Scientist: The target is a DUF4440 domain-containing protein from Bacillales, possibly just one domain of it: MSNQEDLKAIGTLFARLNDAWNKGDGEAYGNCFTEDADYVTFLGQHLKGRKQIADVHQMLFNGPLKGSVLEYSSLSDLQPRFIAPDAAIVHAIGEVRLAEQAYDPNDRGSINTNVVVKQKGEWKLTAFHNCRIQPMPQGKR

The starting design is a 65-residue minibinder: SLSDLEIFVNVLGIHFNIYRNPEKAIEIAEELLKKVKDPELREVLERLYRKAVEEKARQEEEKRQ

Co-folded model of the target and the binder:
Amino acid sequence: MSNQEDLKAIGTLFARLNDAWNKGDGEAYGNCFTEDADYVTFLGQHLKGRKQIADVHQMLFNGPLKGSVLEYSSLSDLQPRFIAPDAAIVHAIGEVRLAEQAYDPNDRGSINTNVVVKQKGEWKLTAFHNCRIQPMPQGKR
Amino acid sequence: SLSDLEIFVNVLGIHFNIYRNPEKAIEIAEELLKKVKDPELREVLERLYRKAVEEKARQEEEKRQ
């Protein structure tokens, strides 16, 4: 019931999210979210609710993202900012690597802003907004 | 015919793959172009296809160096 227990639980939540991706499990991925969660992809596409989040990610894992790996750079140090006893804002930086991927120095991953809430003793994401991290303009001949 | 959701997922898939695995991005774009008839969406897909082909060529040139 301390803030430390909530910090640990939020860390576990993001670890579950990461694990679901790496297993290609859209249902487990969606279960990290509240039923009415809002999910904005890096293209600005708005997924509405747990079911759509799960279904879209299962389709991705069965097709374009089959065998992909999500690596959050700092799961042990997310530093949630509590805006209420049962609500926090979390920023996470993650990189998706494909199964047969050539290295791309211009792909620096994504930063996402998340709102997490505690409902019935359980922390879940209720908002997720993803933004690709752009490379610095670098141009030498 | 493809549903709007399937088109949405595959367009997202092209964007994920275009720099990471351009061969996969090309494959996805080609399959969509066989099925999509809407002219505006076809123009977007053709642009993404060309970008993926160019990226594949760029990566192949770098492997030779």

What is the site like?

Colleague: The target's helices contribute residues such as Q52, V56, M59 and L60, and its strands T41, Q45, L47 and V96. Its loops add F42, L43, P64, L65 and much of the stretch from L98 to D104. The starting binder has no reliable placement on it. All structures and outcomes here are computed predictions, not measurements.

Scientist: What does H15Y, in the binder's first helix, do?

Colleague: It ranks about level with the start. With either ring, the binder's position is uncertain.

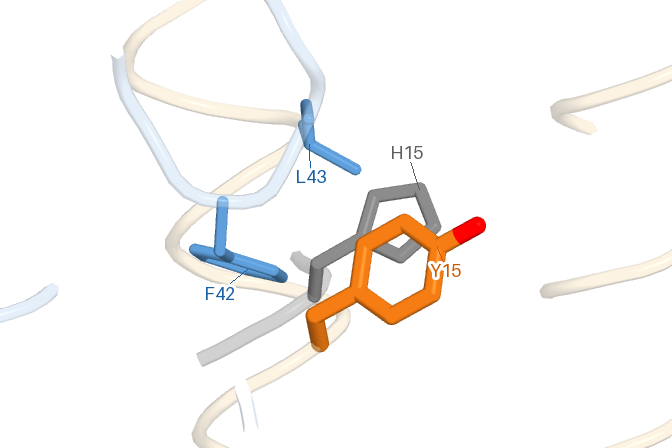
H15Y near target F42 and L43, with the old side chain gray, the new one orange and target residues blue. Throughout, dashed lines are the polar contacts of just the one model drawn; a bond that most other predictions lack is treated as absent in the text.

Scientist: And L12W, a turn earlier?

Colleague: The predicted effect is neutral. The large aromatic side chain leaves the placement unresolved.

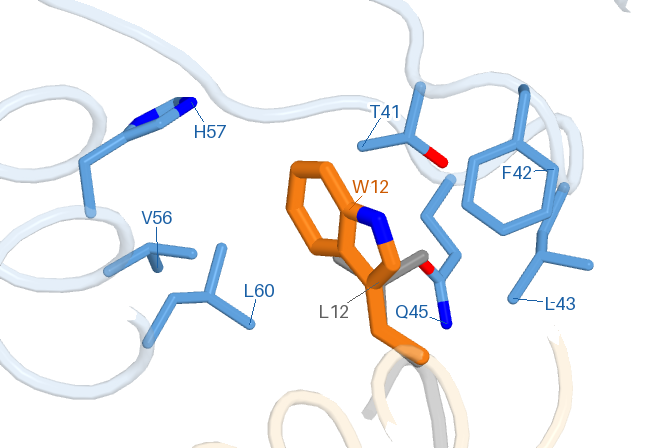
L12W with target T41, F42, L43 and L60.

Scientist: What about L12F+N17D+R20K?

Colleague: That mutant ranks lower. It adds a ring and an acid and exchanges one base for another, but there are no dependable contacts to explain the drop.

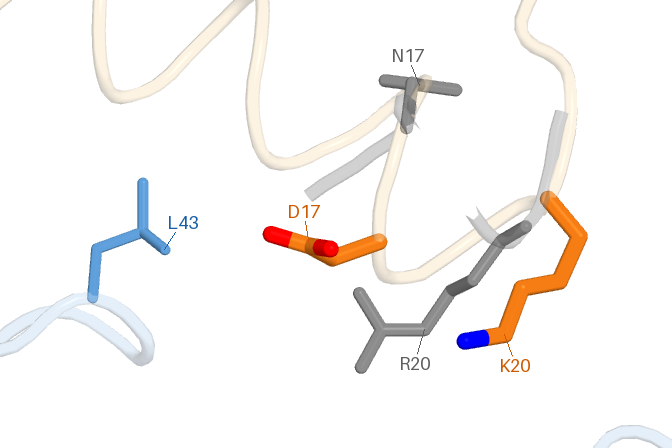
R20K and N17D near target L43, with the old binder laid onto the new pose.

Scientist: V9M?

Colleague: Lower than the start too. Methionine is longer and more flexible, but without a settled pose the cause is unclear.

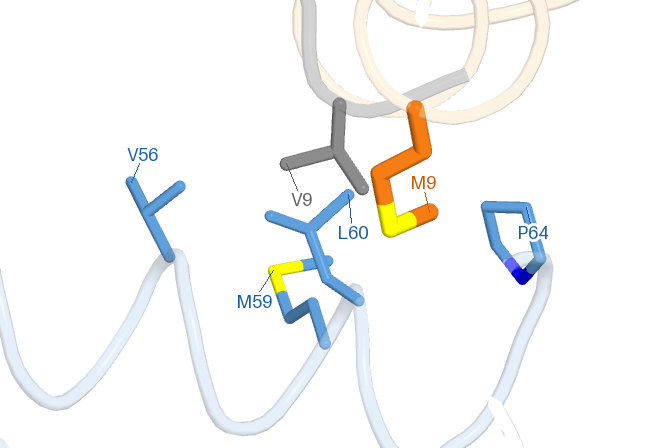
V9M with target V56, M59, L60 and P64.

Scientist: How does L12K fare?

Colleague: Its predicted effect is negative. A charge replaces a hydrophobic side chain, and the binder still cannot be placed.

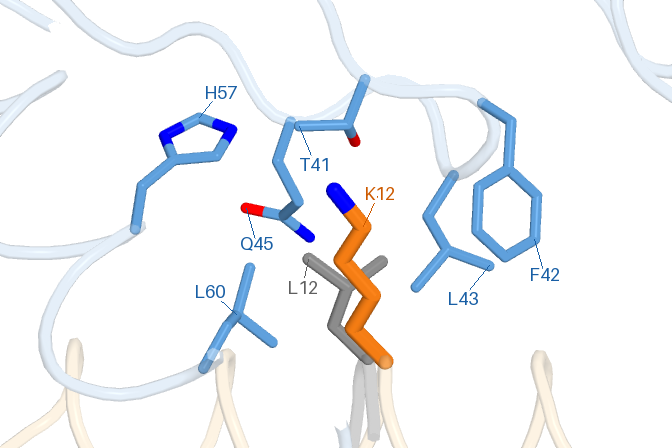
L12K with target T41, F42, L43 and L60.

Scientist: And L5N, near the beginning of that helix?

Colleague: It ranks far higher and becomes the current lead. The binder now has a defined pose, with its first helix along the site. Its N5 hydrogen-bonds to target Q52 and rests against V56 and M59. The amide offers a polar pairing that leucine cannot, which may help fix the helix in place.

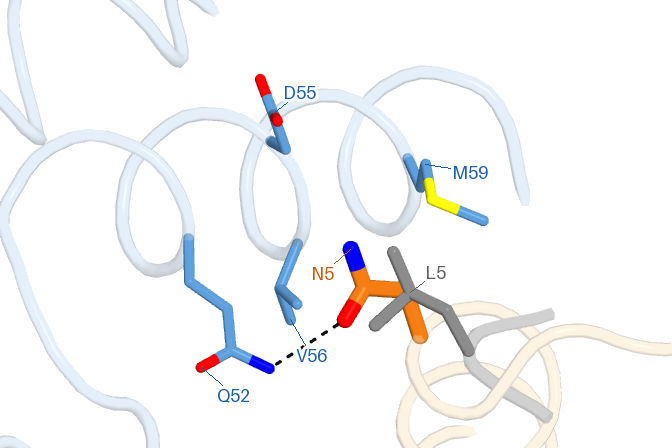
L5N with target Q52, D55, V56 and M59.

Scientist: What does F16Y+Y19K+R20F do, at the helix's other end?

Colleague: The predicted effect is positive, and all three mutations are kept. Binder Y16 lies against target F42, L65 and V96, as F16 does. Y19 only grazes target D104, and K19 has no consistent partner in this model. R20 hydrogen-bonds to the target's V96 backbone and forms a salt bridge with D107, but sits near the like-charged R132. F20 gives up those bonds and a backbone bond to target Q101, while still touching L98 and Q101 and adding E100. Relief of repulsion might help, though no mutation can be credited alone.

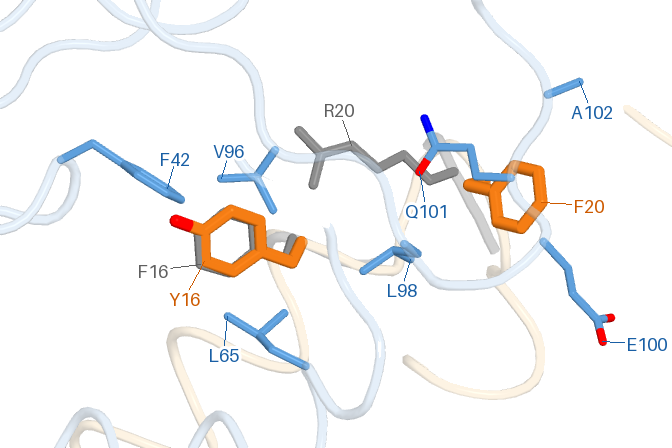
R20F and F16Y with target F42, L65, V96, L98, E100 and Q101.

Scientist: What about H15Y on this background?

Colleague: The ranking is essentially unchanged, so histidine stays. Either ring leans on target F42 and L43.

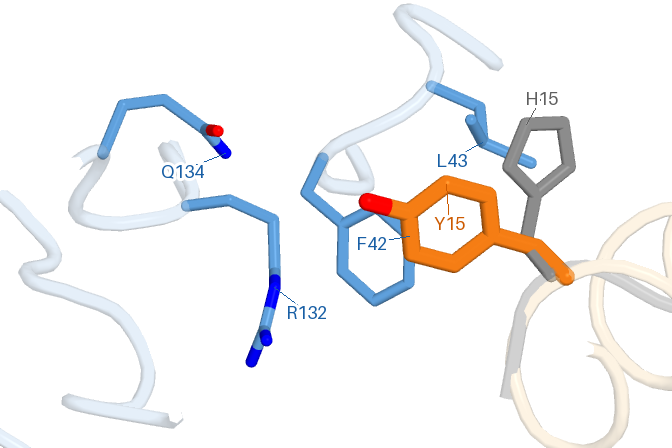
H15Y with target F42, L43, R132 and Q134.

Scientist: N5S+H15L+N17F?

Colleague: Far lower, and the pose becomes uncertain. In the current lead, N5 bonds to target Q52, H15 meets target F42 and L43, and N17 touches target L98. Serine may be too short to reach Q52, but any of the mutations could be responsible.

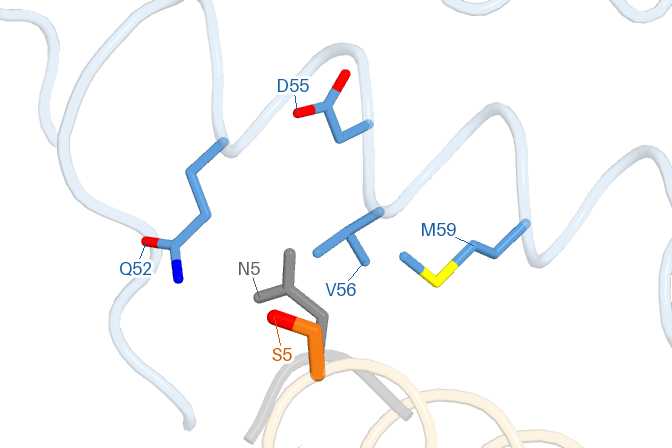
N5S with target Q52, D55, V56 and M59.

Scientist: How about F8R+Y16I+N17I?

Colleague: The predicted effect is strongly negative, again with no trustworthy placement. A charge replaces the ring lying on target Q45 and L47, while branched side chains replace those meeting target F42, L65, V96 and L98. Disrupted packing is plausible, but the contributions cannot be separated.

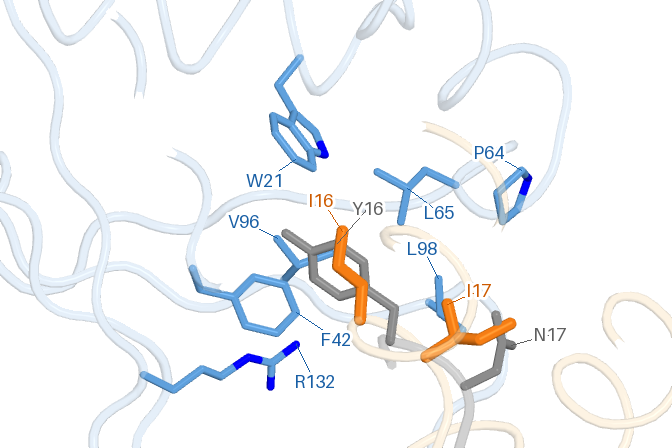
Y16I and N17I with target F42, L65, V96 and L98.

Scientist: What does N5V do alone?

Colleague: It ranks far lower. Valine keeps target M59 but loses V56 and the Q52 hydrogen bond, and binder E6 comes off M59. Similar size without the amide is apparently insufficient.

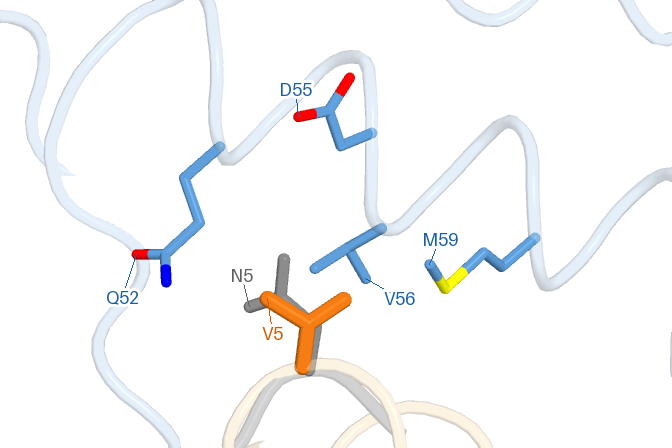
N5V with target Q52, V56 and M59.

Scientist: And N5Y?

Colleague: Also far lower. Yet tyrosine hydrogen-bonds to target Q52 and touches V56 and M59, so that bond alone cannot explain asparagine's advantage. Binder V9 loses target V56, suggesting that the bulky ring shifts the helix.

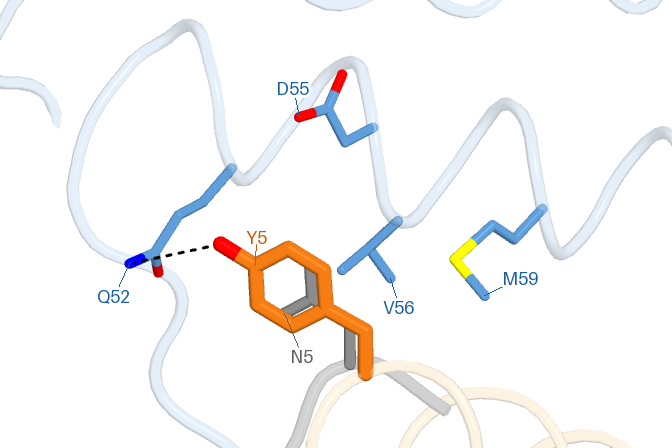
N5Y with target Q52, V56 and M59.

Scientist: What happens with V9I?

Colleague: There is a large negative predicted effect, and the pose is no longer reliable. V9 nestles among target V56, M59, L60 and P64, where even one extra carbon may be hard to accommodate.

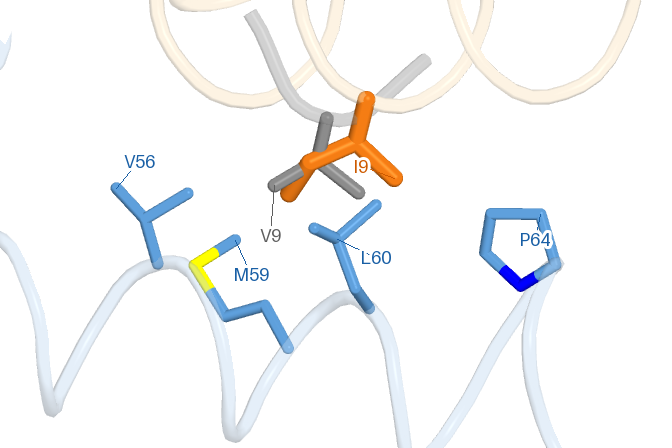
V9I with target V56, M59, L60 and P64.

Scientist: And D4E?

Colleague: This mutant ranks higher and becomes the current lead. D4 has no lasting contact, whereas E4 hydrogen-bonds to target Q52. The charge is the same, so the added reach probably matters.

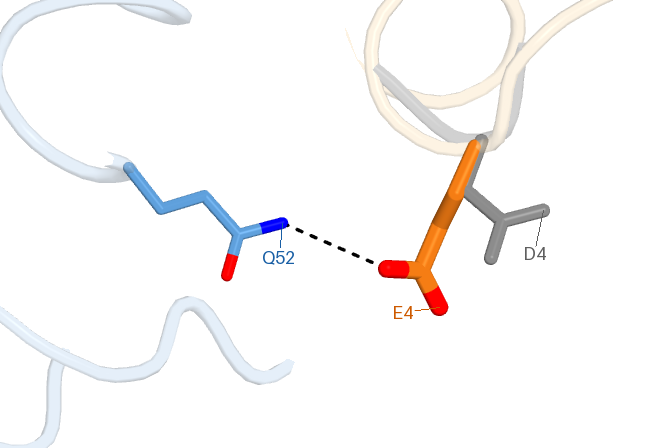
D4E with target Q52.

Scientist: How does H15Y fare with E4 present?

Colleague: Here it ranks lower. Both rings still meet target F42 and L43, so the contacts do not explain the difference.

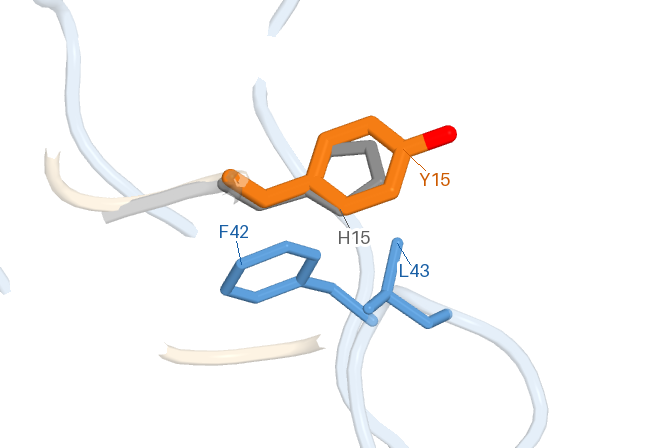
H15Y with target F42 and L43.

Scientist: L12H?

Colleague: The predicted effect is strongly negative. Leucine sits mid-interface against target T41, F42, L43, Q45 and L60. Histidine gains a hydrogen bond to T41 but loses L60. Binder F8 and F20 pick up contacts, yet E4 loses its bond to target Q52, F8 its backbone bond to target Q45, and V9 its contact with target V56. A polar ring in this largely hydrophobic patch seems to unsettle the helix.

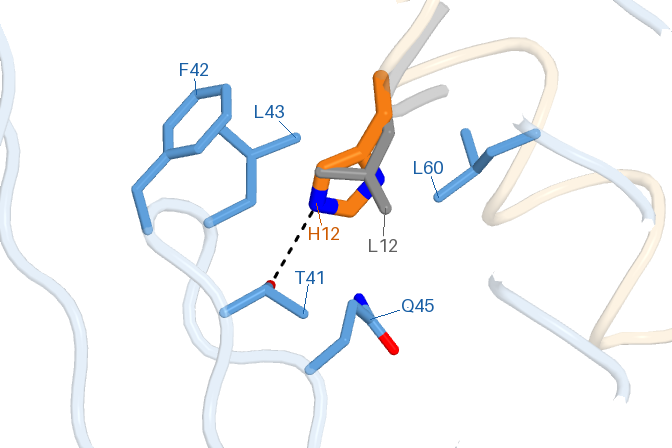
L12H with target T41, F42, L43, Q45 and L60.

Scientist: What about F8Y+V9Y+H15E?

Colleague: It ranks far below the current lead. Y8 additionally reaches target Q52 and V56, and E15 forms a salt bridge with target R132. However, position 9 loses target V56, E4 loses target Q52, E6 loses target M59, and F20 trades target L98 for D104 and D107. Crowding at position 9 would fit the V9I result, though this mutant does not isolate it.

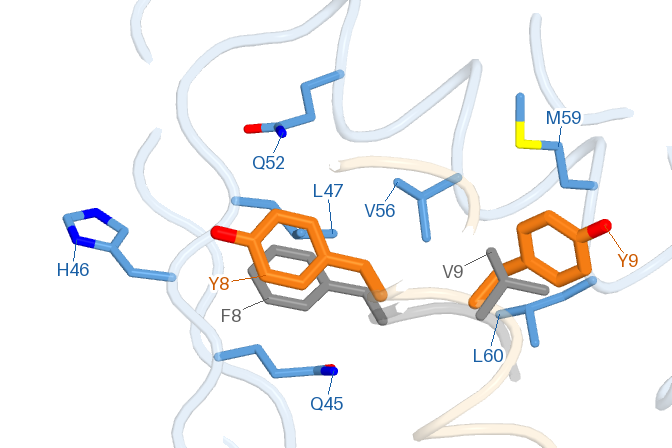
F8Y and V9Y with target Q45, L47, Q52, V56, M59 and L60.

Scientist: N5G+V9I+H15D?

Colleague: Far lower, with no dependable pose. Glycine removes the amide that pairs with target Q52, and aspartate puts a charge where a ring meets target F42 and L43. V9I alone is damaging on the previous lead, so it might suffice here.

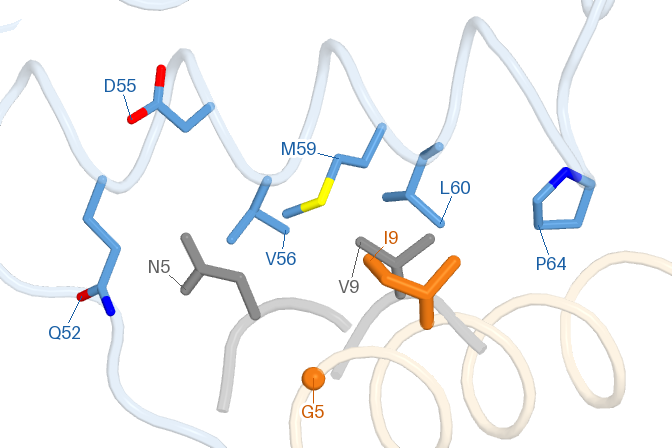
V9I and N5G with target Q52, V56, M59, L60 and P64.

Scientist: And F8I?

Colleague: The predicted effect is about neutral, and F8 stays. Isoleucine keeps the backbone hydrogen bond to target Q45 and the packing against Q45 and L47, so a ring seems optional. Binder E4 loses its bond to target Q52, which cautions against treating that bond as essential.

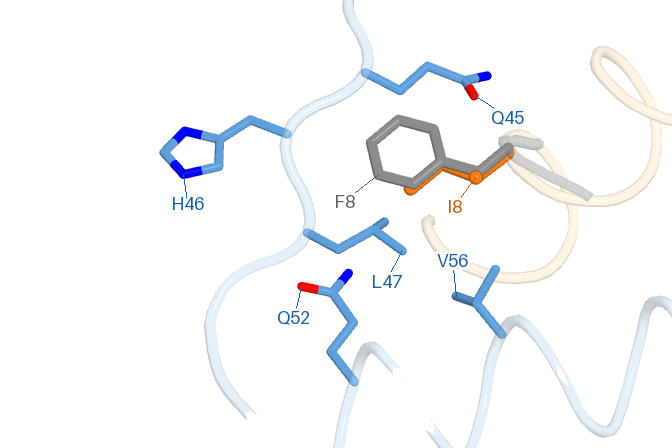
F8I with target Q45, L47 and Q52.

Scientist: Which design comes out best overall?

Colleague: The one carrying D4E+L5N+F16Y+Y19K+R20F, which ranks far higher than the start and has a confidently predicted interface: SLSENEIFVNVLGIHYNIKFNPEKAIEIAEELLKKVKDPELREVLERLYRKAVEEKARQEEEKRQ

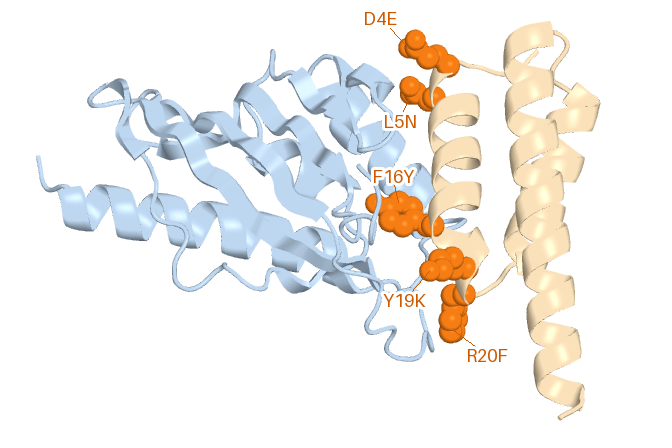
The whole final complex, with the target pale blue, the binder pale orange and side chains that differ from the start as orange spheres.

Scientist: So what does this target want from a binder?

Colleague: The predictions favor a helix with a polar beginning and a hydrophobic middle. The clearest gain comes from a compact amide at binder position 5, pairing with target Q52 beside V56 and M59. Glutamate at 4 reaches the same glutamine. In the middle, they favor a small valine at 9 against target V56, M59, L60 and P64, and leucine at 12 spanning target F42, L43 and L60. Position 8 accepts phenylalanine or isoleucine, and nothing tried at 15 improves on histidine.

Farther along, aromatic Y16 and F20 cover the target surface around L65, V96 and L98, and K19 forms a salt bridge with target D104 in the final model, though these three are supported only as a group. The predictions argue against leucine, valine or tyrosine at 5, larger side chains at 9, and histidine or lysine at 12. They also disfavor gaining a hydrogen bond or salt bridge at the expense of the fit around target V56 and L60.